Designing a minibinder against a thioredoxin-dependent peroxiredoxin

This site poses a problem of mixed chemistry. On the thioredoxin-dependent peroxiredoxin of Candidatus Methanomassiliicoccus intestinalis, lysines and arginines lie among methionines, valines and tyrosines, on a surface built from strands, loops and helices. A partner has to cover nonpolar groups while accommodating the charges and backbone polar groups beside them.

The target sequence: MSDTQLKSGDDAPSFKLDSAEGEISLSDFKKIILYFYSKDNTSGCTKQAVSFNESYESFKKMEYEIIGISKDTVSSHKKFAEKYGLKFHLLSDPDCKTAEAYGVRKEKMMYGKKVMGTVRSAFIIEEGKIVSALYNIKAESSAESVLEALKINE

The starting binder, 69 residues long: MEKITEEEFKKVVRESNLHIELDLEAEGGVVIMFLYDEEGNLVYNMEKDDDGNKYFYKFSYEDYLEFIQ

Predicted complex (target, then binder):
């Protein structure tokens, strides 16, 4: 199993996933802010989505598209985006293969049972290359963490 | 939603067939644990506060309806 965390300079793992706006691929955009979360409408994931949404215009000025990925269905994503006024794309990764490729899935023992989790993370991607990989970020300051990383890589 | 004890939550985790997902931050630390049914409805969760205290909740069908509004 992959313990592969991505780093600056790595090729970004490709994806082609469904969304409310149709199928979206890594190659559709030159500059992407990509983040992974565990489940629509949950407290942490909502704070994270709102964080990115509040900075949406800042990222657009820098020509970045924001993309969030979880295993939820397109129908769930559509309702989540409508409820919180999210302006960016949410993609459905039902088998978690894209999440695994980005190194954001982790196994833990909880009360004697093996369970899977999603590491709260974000990635700055330019022309198919990882510019910065941010693992273990906080939900409410996700956009700030990415903006700080963009300044460092100028 | 209804607050429950850790022992009630642990029993549900061990005995039910609910799907389980973790939300991880800082070095893979568990901050939220979700239990949901085959339809994706949230049935139970555990959340940590800023001080590291764990709180356990059971969700009713009415909570679910508000959740998906």
């Amino acid at each position: 199993m992959s313990d592969t965390q991505l780093k600056s300079g790595d090729d970004a793992p490709s994806f082609k996933l469904d969304s409310a706006e149709g199928e979206i691929s890594l190659s559709d955009f030159k500059k992407i802010i990509l983040y992974f979360y565990s489940k629509d409408n949950t407290s942490g994931c909502t704070k994270q989505a709102v964080s990115f949404n509040e900075s949406y215009e800042s990222f657009k000025k820098m020509e970045y598209e924001i993309i969030g990925i979880s295993k939820d269905t397109v129908s769930s994503h559509k309702k989540f985006a409508e409820k919180y006024g999210l302006k960016f794309h949410l993609l459905s990764d039902p088998d978690c293969k894209t999440a695994e490729a980005y190194g954001v899935r982790k196994e833990k023992m909880m009360y004697g049972k093996k369970v899977m989790g999603t590491v709260r993370s974000a990635f700055i991607i330019e022309e198919g290359k990882i510019v910065s990989a941010l693992y273990n970020i906080k939900a409410e300051s996700s956009a700030e963490s990415v903006l700080e990383a963009l300044k460092i890589n100028e | 939603m209804e607050k429950i004890t850790e022992e009630e939550f642990k029993k549900v985790v061990r005995e039910s067939n609910l799907h389980i997902e973790l939300d991880l931050e800082a070095e893979g630390g568990v901050v939220i644990m979700f239990l949901y049914d085959e339809e994706g409805n949230l049935v139970y969760n555990m959340e940590k506060d800023d001080d590291g205290n764990k709180y356990f909740y059971k969700f009713s069908y009415e909570d679910y309806l508000e959740f998906i509004q």

All structures here are predictions, and each verdict on binding is calculated from them, with nothing measured. Every round makes substitutions in the binder and is compared with the working design, the best so far.

1. L22I, I32V and E47Q are predicted to impair binding. At binder position 22, in the first strand, isoleucine keeps the backbone hydrogen bonds to target M116 and T118 but loses leucine's contact with M110, perhaps because it branches closer to the backbone. V32 gives up a marginal contact, and Q47 drops the hydrogen bond to target S43. The starting sequence remains the working design.

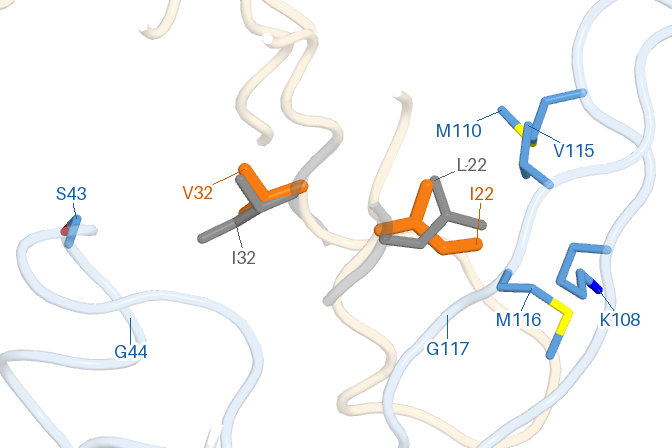
L22I and I32V near target S43, G44, M110 and V115, with old side chains gray, new ones orange and target residues blue. Each close-up shows one of several predicted models, with close polar atoms joined by dashes; only those that persist from model to model count as bonds in the text.

2. With K10Y and L24Y, the modelled interaction gets weaker. In the binder's first helix, Y10 only grazes target Y111, which the lysine lay against, and binder E6 and F9 lose that ring too. In the first strand, Y24 keeps its backbone pairing with target T118 and R120 but trades K108 for K106. Either disturbance could be responsible.

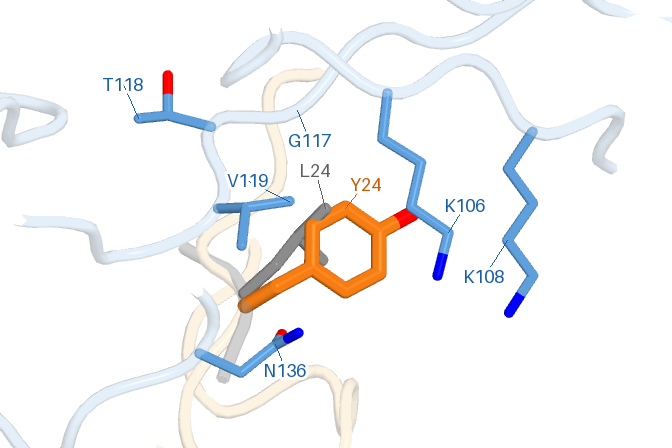
L24Y beside target K106, K108 and V119.

3. E21Q, L24H and F34L are expected to reduce affinity sharply. The binder's E21 forms salt bridges with target K71 and R105, whereas neutral glutamine finds only the backbone of S38. H24 puts a polar ring against target V119, and binder L22 loses its backbone bond to M116. L34 adds contact with target K39, but lost charge pairing and a loosened strand plausibly outweigh that.

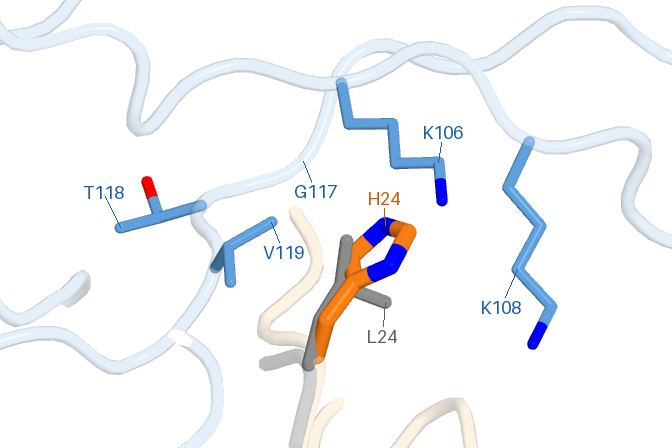
L24H among target K108, G117, T118 and V119.

4. The variant carrying K10L, A26L and Q69N is predicted to bind more weakly. Much of it looks like gain: in a binder loop, L26 pairs backbones with target N136 and rests on K138, while N69 hydrogen-bonds to K79. L10 still touches target Y111, yet binder E6 and F9 again let go of it. Both replacements of K10 share this loss, suggesting that the lysine helps seat the helix.

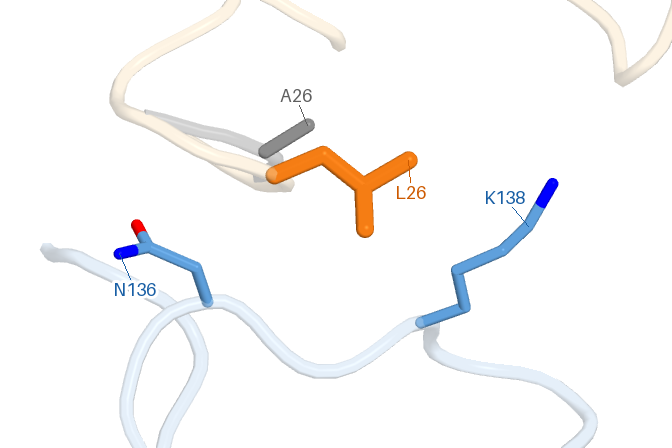
A26L next to target N136 and K138.

5. D23Q with F34H leaves predicted affinity about the same. The binder's first strand gives up the D23 salt bridge to target R120, but glutamine hydrogen-bonds to S38 and the T118 backbone. In the second strand, H34 keeps target T42 and adds K39. These exchanges may balance, and neither is adopted.

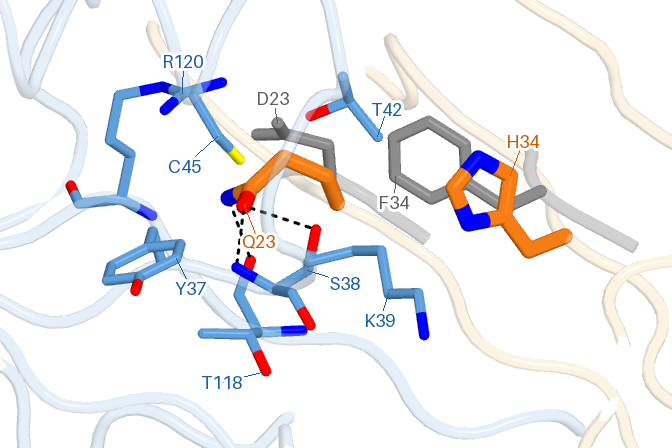
D23Q and F34H with target S38, K39, T42, T118 and R120.

6. L24Y returns, now with F56Y, and the modelled interaction gets much weaker. Binder position 56 is only at the fringe of target Y111 with either ring. Y24 reaches target K106 but no longer packs against T118, and binder G28 loses its backbone hydrogen bonds to K108 and N136. Tyrosine at 24 is common to this round and round 2, so it may fit poorly, though it is not isolated.

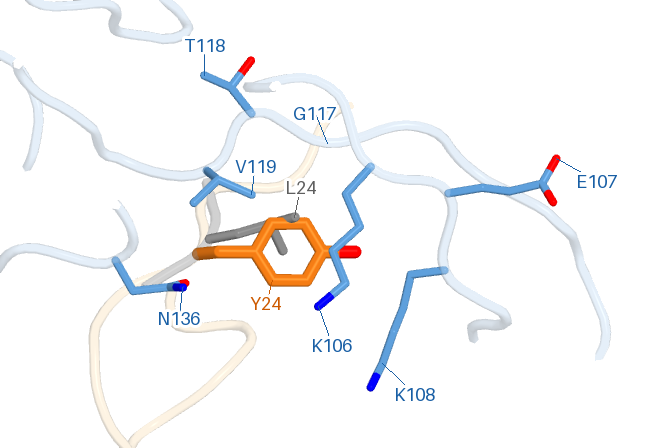
L24Y with target K106, K108, T118, V119 and N136.

7. F9W and E21W are predicted to impair binding severely. The complex has no reliable arrangement, so the new contacts cannot be read. Binder F9 had rested on target Y111, and E21 had paired with K71 and R105. Tryptophan adds bulk at both sites and removes the charge at 21, either of which might be disruptive.

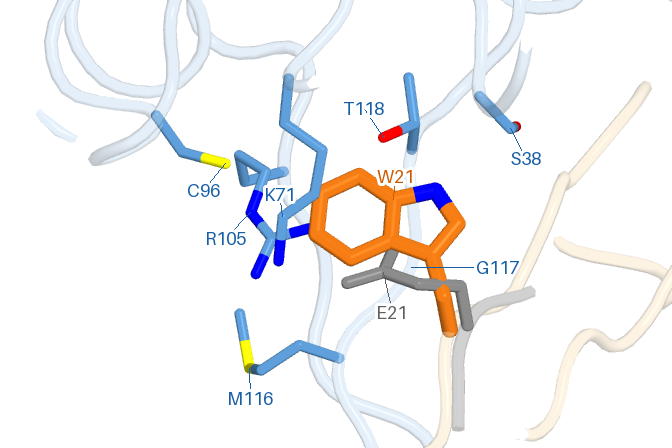
E21W near target S38, K71 and R105.

8. A large drop in affinity is expected from V13R, I20M and A26L. The binder cannot be placed with confidence, so contacts offer no explanation. Its V13 and I20 had made compact nonpolar contacts with target Y111 and V115, respectively. An arginine at 13, close to target K113, is one suspect on chemical grounds.

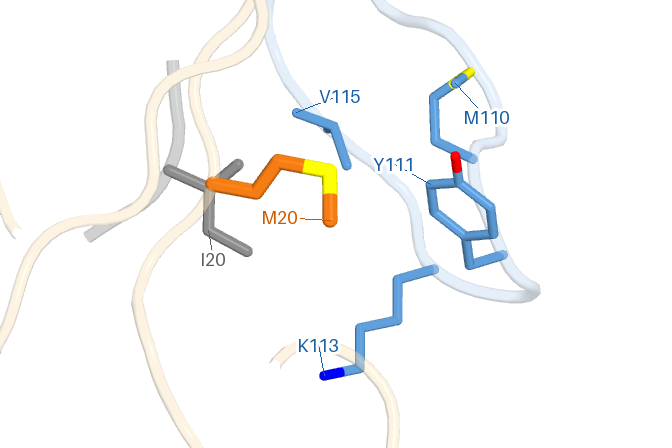
I20M near target M110, Y111, K113 and V115.

9. With I20M, L24N and E27T, the binder is predicted to bind far more weakly. M20 keeps target V115 and adds K113, while T27 loses a backbone hydrogen bond to N136. Small, polar N24 gives up all of leucine's packing and the backbone pairing with target R120, and neighbouring binder L22 loosens too. This suggests that nonpolar bulk at 24 helps hold the strands together.

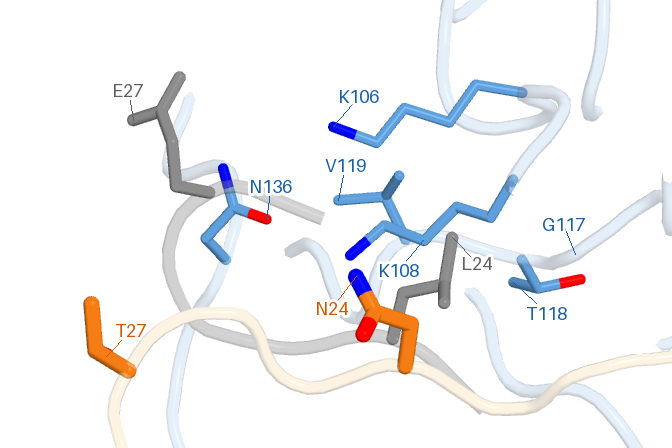
L24N and E27T with target K108, T118, V119 and N136.

10. R14I and E21I are expected to reduce affinity. I14 gives the binder's first helix more contact with target Y111. I21 touches target S38 but cannot replace the salt bridges to K71 and R105. As in round 3, binder L22 also loses its backbone bond to M116, so the glutamate may help anchor this end of the strand.

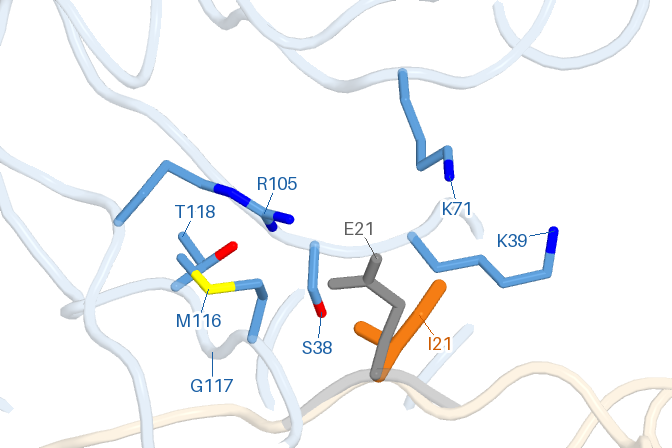
E21I near target S38, K71 and R105.

11. D23T and I32E are predicted to improve binding. T23 exchanges the salt bridge to target R120 for a hydrogen bond to S38. In the binder's second strand, where isoleucine scarcely reached the target, E32 takes over the pairing with R120 and hydrogen-bonds to the G44 backbone at the start of a helix, a favourable place for a carboxylate. The acid seems better placed here, although the substitutions are not separated. Both enter the working design.

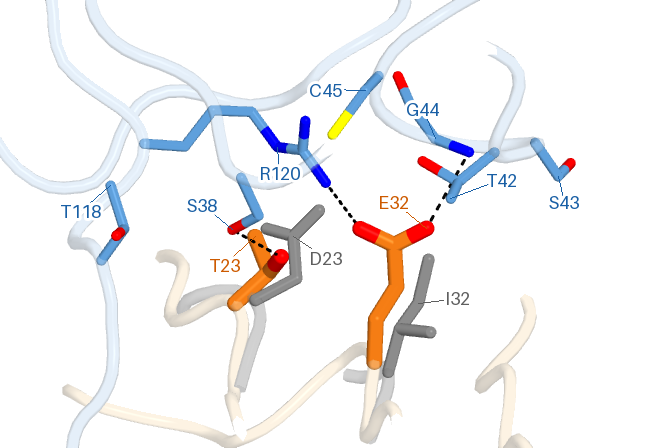
D23T and I32E with target S38, G44 and R120.

12. L24F and E39Q make little difference to the modelled interaction. Binder position 39 has no lasting target contact either way. F24 preserves the backbone pairing and the packing on target K106, K108 and V119, so a ring can fit. The earlier tyrosine and histidine may have suffered from their polar groups, though they had different companions and a different parent. The working design keeps leucine.

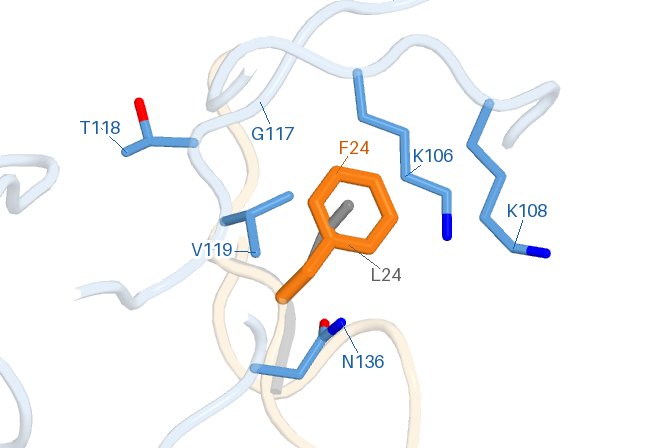
L24F against target K106, K108, G117 and V119.

13. Predicted binding is essentially unchanged by K3R, E27G and Y36F, and none is kept. The binder's loop positions 3 and 27 make no persistent target contact before or after. F36 lies against target K39 just as tyrosine does, suggesting that the ring suffices without its hydroxyl.

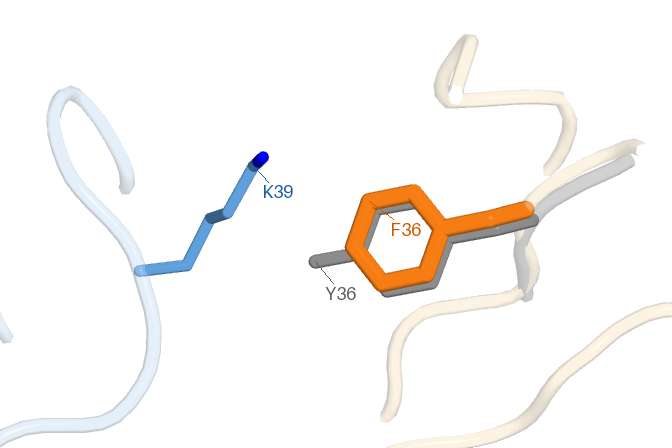
Y36F beside target K39.

14. V13I, E25K and E32D weaken the modelled interaction. I13 keeps target Y111 and adds packing on K113. K25, however, reverses a charge facing target R120, losing that salt bridge and a hydrogen bond to the A139 backbone. D32, one methylene shorter than glutamate, hardly reaches R120 and loses G44. Leaving the arginine without its acidic partners is the likely cost.

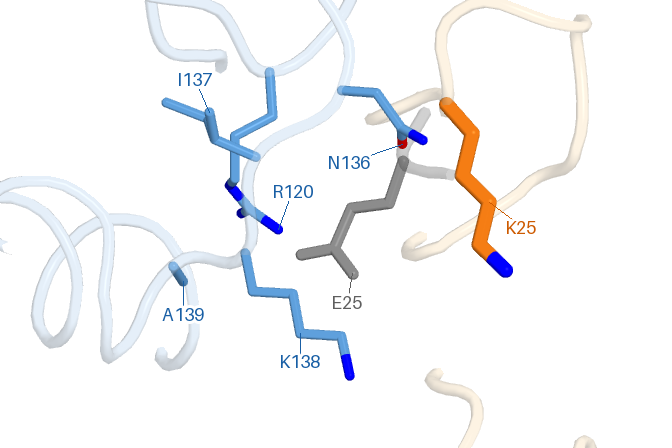
E25K near target R120, N136, K138 and A139.

15. The E21V and E47T variant is predicted to bind more weakly. Binder position 47 surrenders only a faint contact with target S43. V21 touches target S38 and K39, but the salt bridges to K71 and R105 disappear, and binder L22 once more loses its backbone bond to M116. Every variant lacking E21 has ranked lower, which points to a need for its charge.

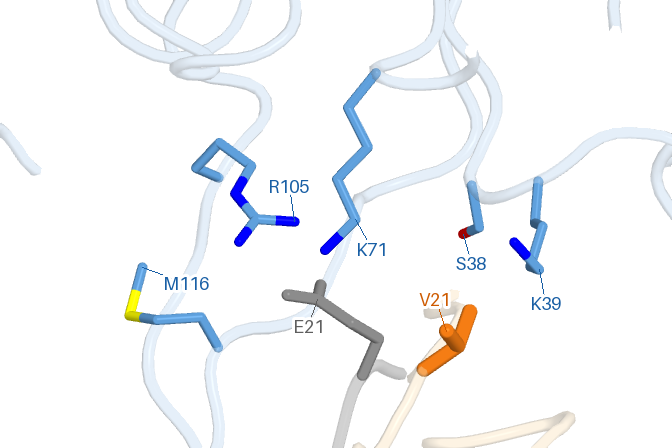
E21V near target S38, K39, K71 and R105.

16. T23V, Y36F and F67L are expected to leave affinity much as it is. V23 cannot make threonine's hydrogen bond to target S38, and F36 keeps K39. In the binder's second helix, L67 leaves target T42 but retains N41 and gains a backbone hydrogen bond to K83. The S38 bond appears dispensable, or its loss is offset. The working design stands.

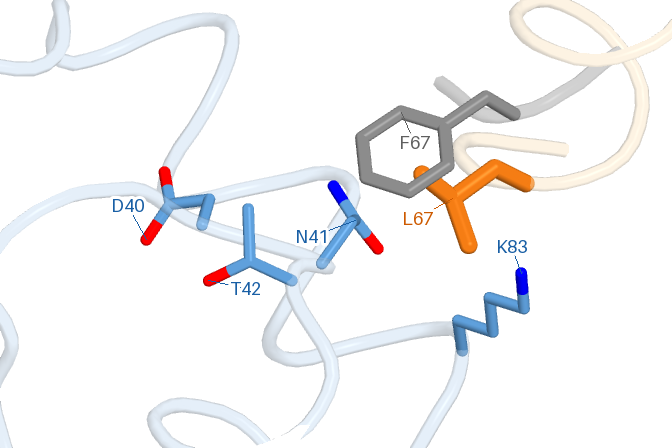
F67L near target N41, T42 and K83.

17. A26P, G28N and F67L are expected to enhance affinity. Proline has no amide hydrogen, and the backbone bond from binder position 26 to target N136 is lost, but its ring nestles against V119, Y135 and N136 and may stiffen the loop. Binder E27 now hydrogen-bonds to N136, while N28 loses glycine's backbone bond to K108. L67 behaves as in round 16, where the net effect was neutral, so the loop is the likelier source of the gain. All three are carried forward.

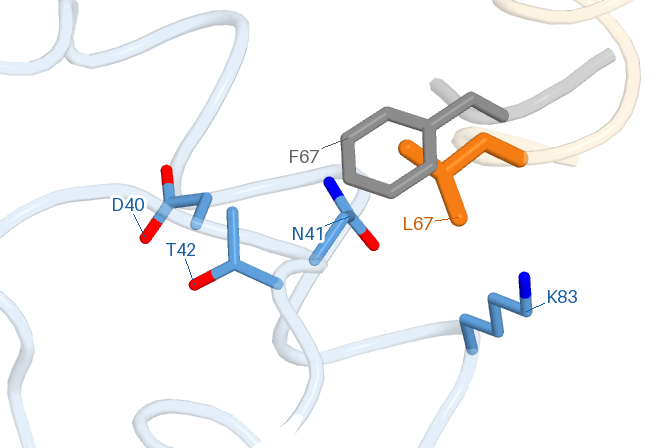
F67L with target N41, T42 and K83.

The round 17 design is the best overall. It carries D23T, A26P, G28N, I32E and F67L, has a confidently modelled interface, and is predicted to bind far more tightly than the starting binder.

The final sequence: MEKITEEEFKKVVRESNLHIELTLEPENGVVEMFLYDEEGNLVYNMEKDDDGNKYFYKFSYEDYLELIQ

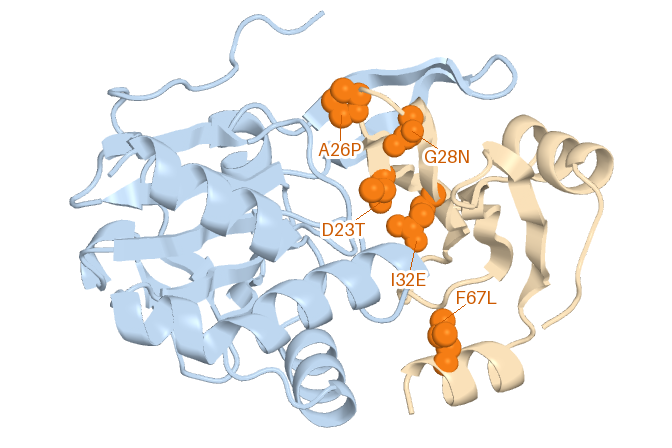
The final complex, with the target pale blue, the binder pale orange and side chains that differ from the start as orange spheres.

For this target, the predictions favour a binder strand that pairs with the backbone of M116, T118 and R120, with nonpolar side chains covering the adjacent surface: isoleucine at binder position 20, leucine at 22, and leucine or phenylalanine at 24. They also favour well-placed acids, with binder E21 facing target K71 and R105, and E25 and E32 facing R120.

Around this core, the preferred models keep binder E6, F9, K10 and V13 against target Y111, a proline at 26 against V119 and Y135, and a ring at 36 against K39. Binder positions 23 and 67 appear more forgiving.

The changes to avoid, on these predictions, are removing the charge at binder position 21, placing polar groups at 24, replacing K10, reversing the charge at 25 and shortening the acid at 32. Each was tested alongside other substitutions, so the recurring patterns at 21 and 24 are the best supported.